Scientist: What surface of the target does this minibinder cover?

Colleague: A patch of strands and adjoining loops on a glutathione-specific gamma-glutamylcyclotransferase from a Rhodospirillaceae bacterium. Every structure and binding effect here comes from computation, not measurement.

Scientist: The target sequence is: MAREHWVFGYGSLMWQPDFPYVERRPALLTGWHRAHALYSTLSWGSAARPGLILTLVPGGECLGSVFRVAPGHWWRTQGYLRRREAAYRHILVPVHTRQGIVSALTFAADPRHPRYVGKQPLARGAMLVAQGEGRNGTSRGYLAGTISAIRGIGGQPEPALQRLQAKVGVIGKKIH

The starting binder, 67 residues long, is: KASEKEIDEQVSRLEKLAKDPNAKLSHVGGHIRFLRQLYKGQFTKKQLKRLNKVTKAWRKAVKKASE

Predicted structure:
Amino acid sequence: MAREHWVFGYGSLMWQPDFPYVERRPALLTGWHRAHALYSTLSWGSAARPGLILTLVPGGECLGSVFRVAPGHWWRTQGYLRRREAAYRHILVPVHTRQGIVSALTFAADPRHPRYVGKQPLARGAMLVAQGEGRNGTSRGYLAGTISAIRGIGGQPEPALQRLQAKVGVIGKKIH
Amino acid sequence: KASEKEIDEQVSRLEKLAKDPNAKLSHVGGHIRFLRQLYKGQFTKKQLKRLNKVTKAWRKAVKKASE
């Protein structure tokens, strides 16, 4: 019986996985929640003007997407994700799907990483999200894309994400 | 928005899972939470009643297992 390989995405992976996959399902991870707790200094921000992006922290739950990767692509996909998600701990977790539980690779907070800053007060987090512009896009775009992806799988974004987006919007209006 | 048929099928799968003697209680609880989040605001009254019945049975089983 061929081993199945799944990746659970809760942030940009939900809308920009950038690896080949043969199936995608809505999925719930219990015991972890997504939080804006990682500086972005290249992809969604810069060193001079860092952005703020998501990681998984213990507690609660997280509705995201799980992607099945064909066996012939798995080794290369793991190499890609090792580089893309280098700031995170790589862990294997059970996630709930409509078809049952699958075991999936995901990317949890690494408190020892220099870019891990932990949860920020709303005003500080919103300023970082509003300012972050990097080579892949903006922290604003990361947040908006994640909210859109959650809605796209039939879920509702967590209240914390919605509050952050609203505050980021207020900051944007003051600049213009 | 999910169809009523889709939600019915998912509630039925949960009911079967909850009756499976080999299913872990943590898996049943996680699946209840999954369906409540995925279909929040979309259950019919009958579907919600079925979901609440499974939830009640699960809570009782968890309490018994912890004693």

How do they meet?

Colleague: Glu6, Gln10 and Arg13 on the binder's first helix engage target Arg98, as does Tyr39 on the second. Binder Phe34 lies against target strand residues including Ala27, Leu28 and His96.

Scientist: Binder Gln37, on the second helix, hydrogen-bonds to target Glu61. Tighter or looser binding after Gln37Arg?

Colleague: Tighter, by prediction, so it becomes the running best. The arginine packs on target Leu63, hydrogen-bonds to the Gln156 backbone and forms a salt bridge with Glu158. These gains probably outweigh the nearby positive charge of target Arg34.

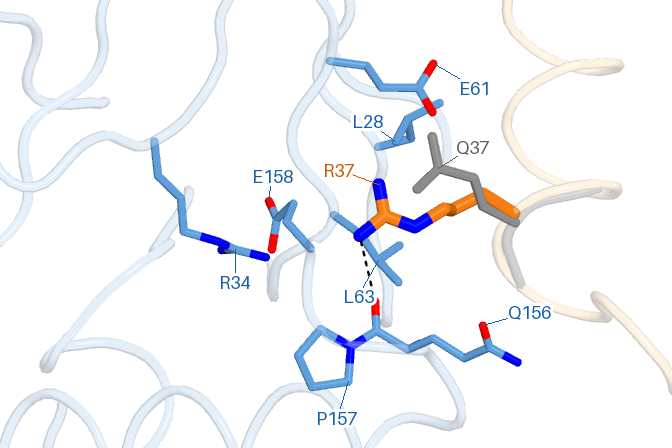
Gln37Arg near target Leu63, Gln156 and Glu158, with the old side chain gray, the new one orange and target residues blue. The close-ups each come from a single predicted structure, whose polar contacts are dashed; only those that persist from model to model count as bonds in the text.

Scientist: His31, on the same helix, only grazes target His96, Thr97 and Arg98. Would His31Gln bind better or worse than the running best?

Colleague: Worse, in the model. Glutamine hydrogen-bonds to the target's Thr97 backbone, but binder Gln10, His27 and Phe34 each lose a packing contact, which may outweigh the gains here and elsewhere.

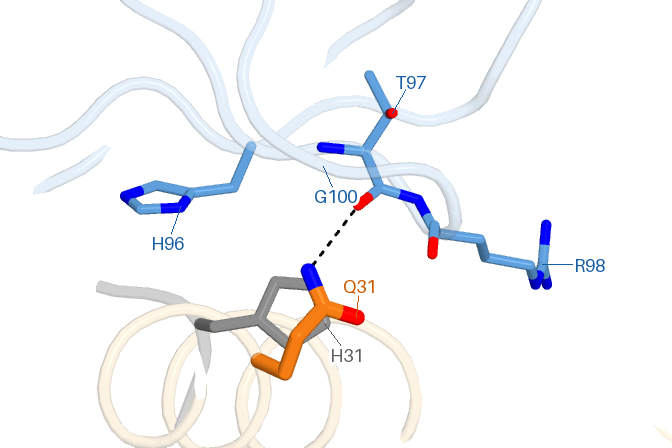
His31Gln beside target His96, Thr97 and Arg98.

Scientist: Leu38, also on the second helix, lightly touches target Pro26, Arg98 and Ile153 through Gly155. Does Leu38Ala improve or spoil binding?

Colleague: It is predicted to spoil it badly, leaving no reliable placement for the binder. Leucine's bulk may fill space that alanine leaves empty, despite its light contacts.

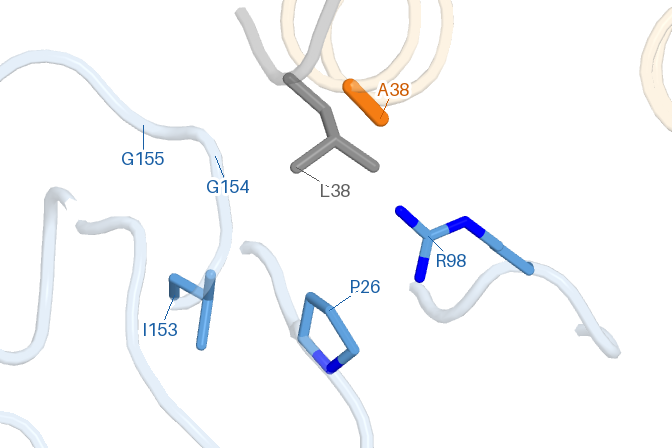
Leu38Ala near target Pro26, Arg98 and Ile153.

Scientist: Take His31Gln + Leu35Ile + Thr55Val. His31 skims the target, while Leu35 and third-helix Thr55 make no lasting contact. Tighter or looser?

Colleague: Neither, really, as computed, so the running best stays. Gln31 hydrogen-bonds to target His96 and the Thr97 backbone, and the other two still make no steady contact. They may offset the glutamine's cost indirectly.

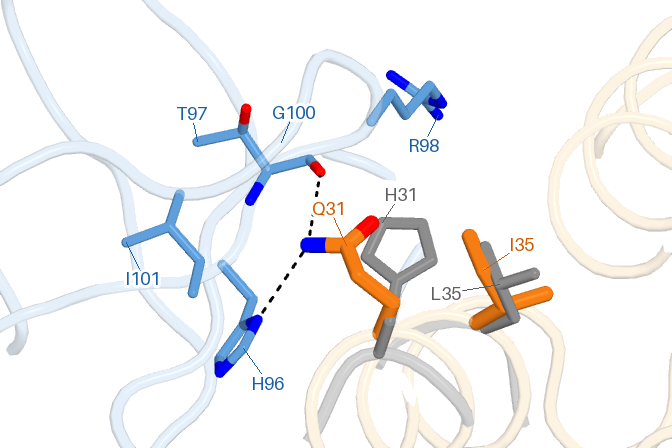
His31Gln + Leu35Ile, with target His96, Thr97 and Arg98.

Scientist: Next is Leu17Phe + Leu38Ile + Thr55Val. First-helix Leu17 and Thr55 have no steady target contact, and Leu38 brushes the area around target Pro26. Better or worse?

Colleague: Better, the prediction says, and all three carry forward. Phe17 packs on target Ile101, Ile38 packs on Pro26 and Leu63, and binder His31 now packs and hydrogen-bonds with target His96. Binder Arg37 loses its Gln156 and Glu158 links. Added hydrophobic packing plausibly helps, though no single substitution can take the credit.

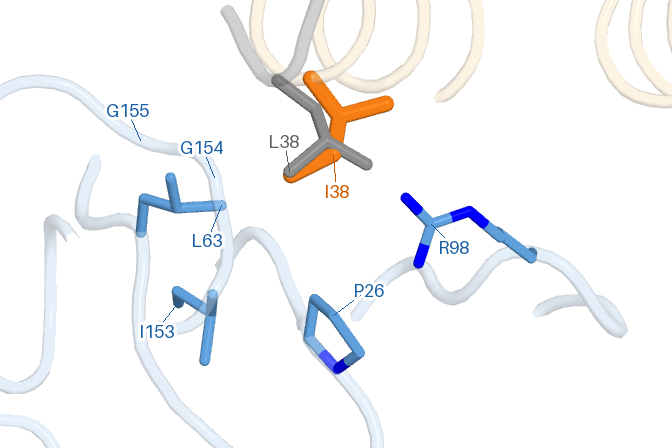
Leu38Ile near target Pro26 and Leu63.

Scientist: Glu6 forms a salt bridge with target Arg98, His27 packs on target Ile101, and Tyr39 both packs and hydrogen-bonds with Arg98. Does Glu6Leu + His27Asn + Tyr39Glu improve or spoil things?

Colleague: It spoils predicted binding severely, with no dependable pose. Removing two partners of Arg98 is a likely cause, but the His27 substitution could contribute.

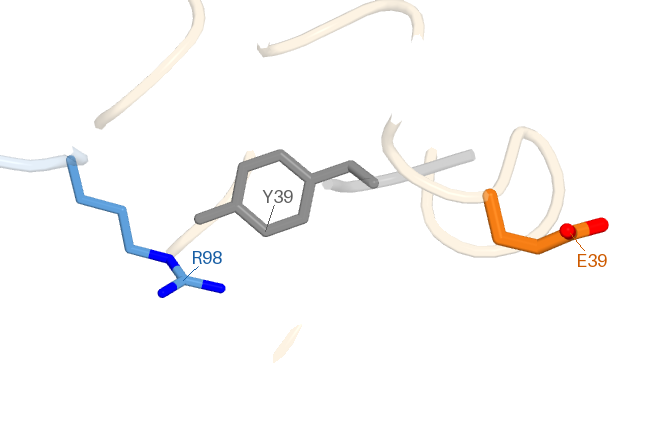
Tyr39Glu beside target Arg98, laid onto the earlier design's pose.

Scientist: Gln10 packs on target Arg98 and hydrogen-bonds to its backbone. Arg13 bonds to the backbone of Arg98 and Gln99, and packs on Gln99. Tighter or looser after Gln10Tyr + Arg13Trp?

Colleague: Much looser, we would expect, and the model finds no convincing arrangement. Bulky rings probably cannot reproduce the backbone hydrogen bonds of those flexible polar side chains.

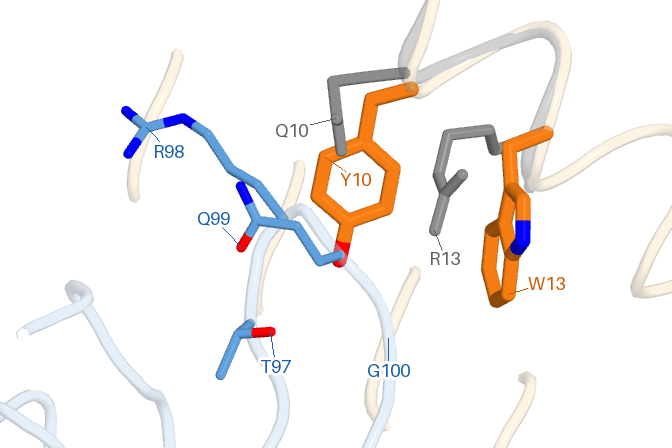
Gln10Tyr + Arg13Trp by target Arg98 and Gln99, laid onto the earlier design's pose.

Scientist: Gln10Ala + Arg13Leu + Phe34Ile changes that same pair, plus the ring resting on target Ala27, Leu28 and His96 through Arg98. Better or worse?

Colleague: Far worse in the computation, with no trustworthy pose. Alanine and leucine side chains cannot hydrogen-bond, and isoleucine covers less surface than phenylalanine. Any of these losses could matter.

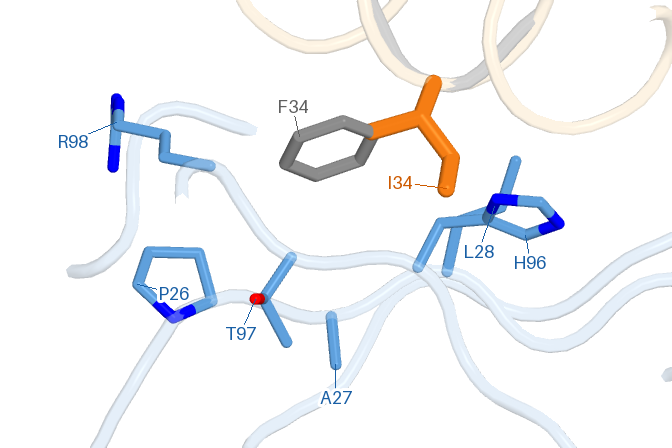
Phe34Ile near target Ala27, Leu28 and His96, laid onto the earlier design's pose.

Scientist: What does Gln10Met + Phe17Tyr + Ile38Leu do to binding? Gln10 holds the target's Arg98 backbone, Phe17 touches Ile101, and Ile38 touches Pro26 and Leu63.

Colleague: It greatly weakens it, by prediction. Met10 packs on target Arg98 without the hydrogen bond, Tyr17 hardly reaches Ile101, and Leu38 packs on Arg98 instead. Binder Arg13 also lets go of target Gln99, so several losses probably add up.

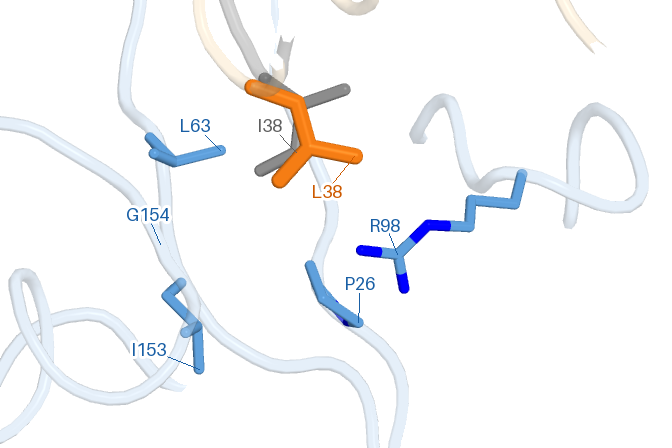
Ile38Leu among target Pro26, Leu63 and Arg98.

Scientist: First-helix Ser12 has no steady contact. Arg37 now forms a salt bridge with target Glu61 and packs on Leu63, close to target Arg34. Tighter or looser after Ser12Asp + Arg37Ile?

Colleague: Tighter, as modelled, making this mutant the running best. Ile37 packs on target Leu28 and Leu63, although binder Ile38 loses Leu63. Hydrophobic packing without charge repulsion may be worth more than the salt bridge. Asp12 makes no steady contact, but an indirect contribution is possible.

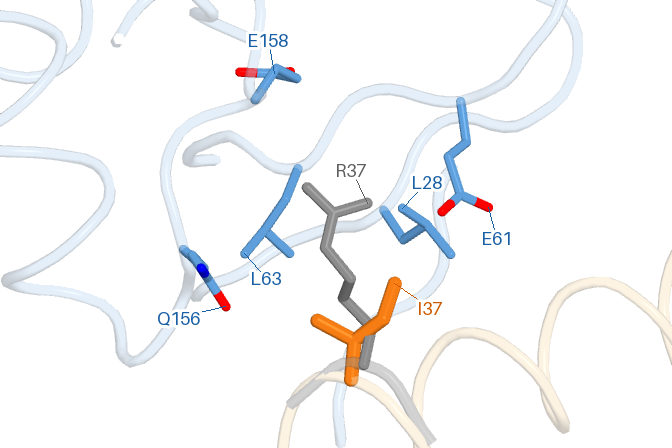
Arg37Ile near target Leu28, Glu61 and Leu63.

Scientist: Second-helix Gly30 grazes target Leu28, Thr30 and His96, Phe34 lies on its patch, and loop residue Lys40 brushes target Gln156. Is Gly30Pro + Phe34Tyr + Lys40Leu better or worse?

Colleague: Far worse, by prediction, with no credible docking. Proline may distort the helix, and tyrosine's hydroxyl may fit poorly in the patch, but their effects cannot be separated.

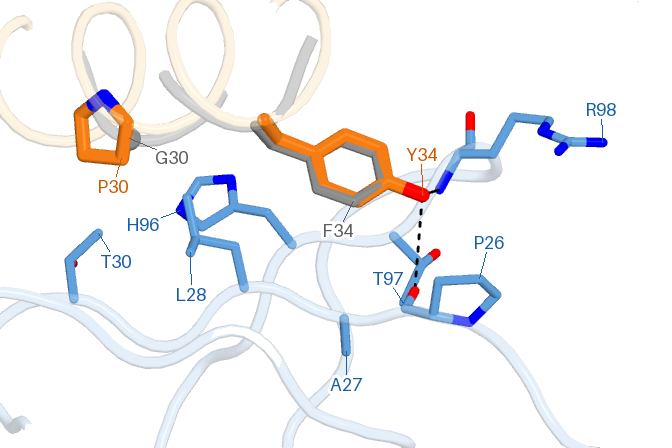
Gly30Pro + Phe34Tyr near target Leu28, Thr30 and His96.

Scientist: Phe17 packs on target Ile101, and Tyr39 hydrogen-bonds to target Arg98. Does Phe17His + Tyr39Arg improve or spoil binding?

Colleague: The model has it spoiling binding badly, and the pose is uncertain. Histidine is a more polar partner for Ile101, and Arg39 would presumably repel Arg98.

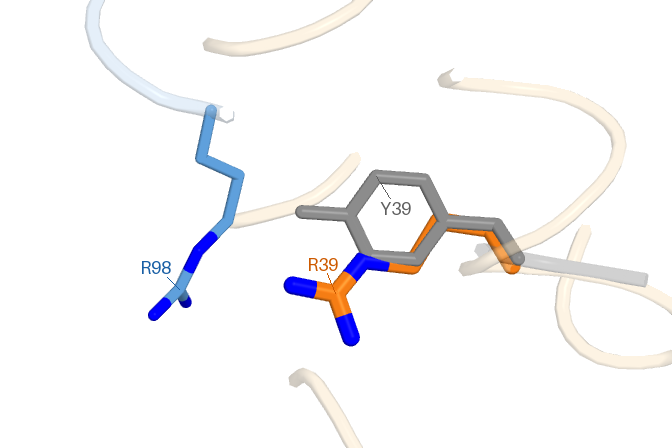
Tyr39Arg beside target Arg98.

Scientist: Arg13 hydrogen-bonds to the target's Arg98 backbone, and Tyr39 also bonds to that residue. Tighter or looser after Arg13Gln + Tyr39Glu?

Colleague: Much looser, as computed. Glu39 forms a salt bridge with Arg98, but binder Glu6 loses its own, and the shorter Gln13 scarcely reaches the loop. It seems one salt bridge is traded for another while a backbone bond goes.

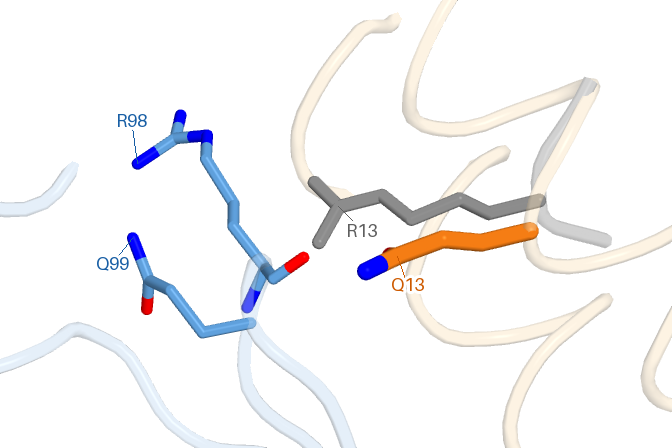
Arg13Gln beside target Arg98 and Gln99.

Scientist: Glu6Ser + Gln10Phe + Phe34Thr changes two polar partners of target Arg98 and the ring against Leu28 and His96. Better or worse than the running best?

Colleague: Predicted to be far worse, with no settled binding position. Serine lacks the charge, phenylalanine the hydrogen bond and threonine the broad face, so there are three plausible causes.

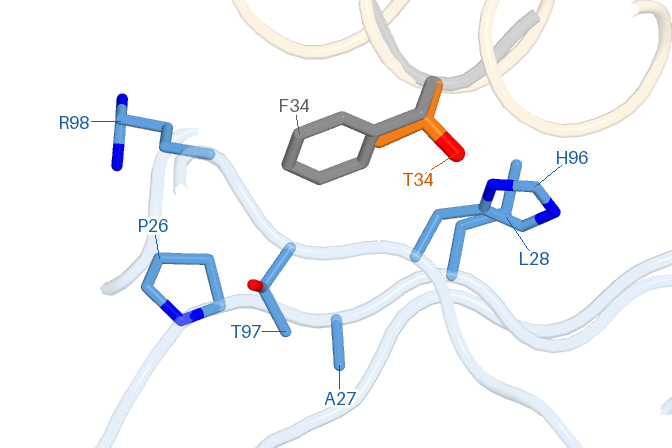
Phe34Thr near target Leu28, His96 and Arg98, laid onto the earlier design's pose.

Scientist: And does Glu6Ile + Phe17Tyr + Phe34Met improve or spoil it? Those positions supply the salt bridge to target Arg98, packing on Ile101 and packing around Leu28.

Colleague: It sharply worsens predicted binding, and no reliable pose emerges. Isoleucine cannot form the salt bridge, and flexible methionine may be a poor substitute for a flat ring. Tyr17's part is unclear.

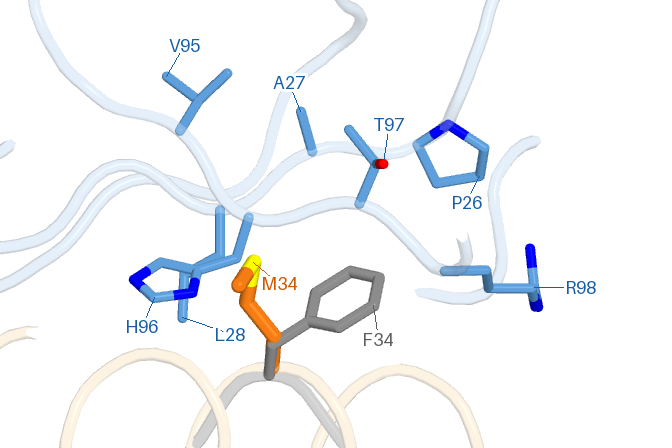
Phe34Met near target Ala27, Leu28 and His96, laid onto the earlier design's pose.

Scientist: Glu6 pairs with target Arg98, while His31 packs on target His96 and hydrogen-bonds with it. Tighter or looser after Glu6Val + His31Phe?

Colleague: Far looser in the model, which cannot place the binder with confidence. Phenylalanine keeps a ring, but both positions lose their side-chain polar bonding, which probably matters.

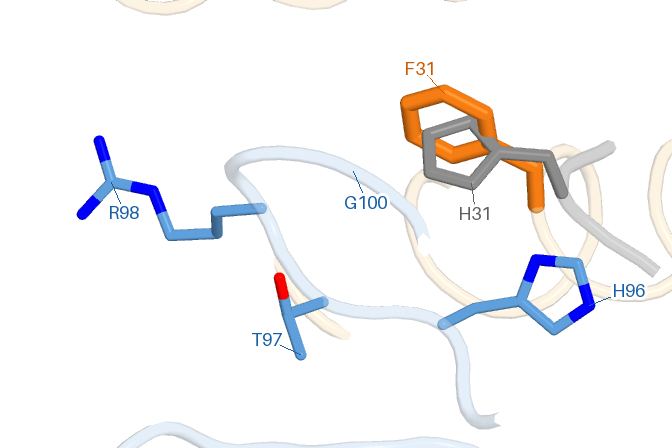
His31Phe beside target His96, Thr97 and Arg98.

Scientist: Which design comes out best overall?

Colleague: The one carrying Ser12Asp + Leu17Phe + Gln37Ile + Leu38Ile + Thr55Val. It is predicted to bind far better than the start, with a confidently modelled interface.

Its sequence is: KASEKEIDEQVDRLEKFAKDPNAKLSHVGGHIRFLRIIYKGQFTKKQLKRLNKVVKAWRKAVKKASE

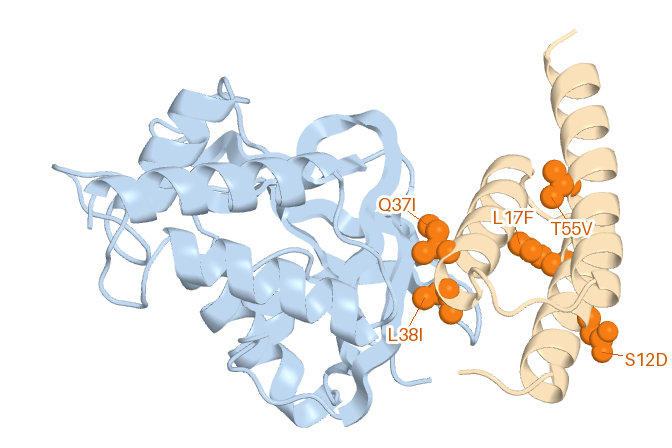
The final complex, with the target pale blue, the binder pale orange and side chains that differ from the start as orange spheres.

Scientist: So what does this target want from a binder?

Colleague: The predictions favor surrounding target Arg98 with acidic Glu6, a hydrogen-bonding Tyr39, and Gln10 and Arg13 reaching its backbone. They favor Phe34 across the strands, His31 bonding to target His96, and Phe17 and His27 against target Ile101. Hydrophobic isoleucine suits binder position 37, beside target Leu28 and Leu63, and position 38 appears to need bulk.

They argue against alanine at 38 or a lone glutamine substitution at 31. They also disfavor stripping the polar groups around Arg98, putting a charge at 39 or replacing Phe34, though those warnings rest on combined substitutions, so each position's share is uncertain.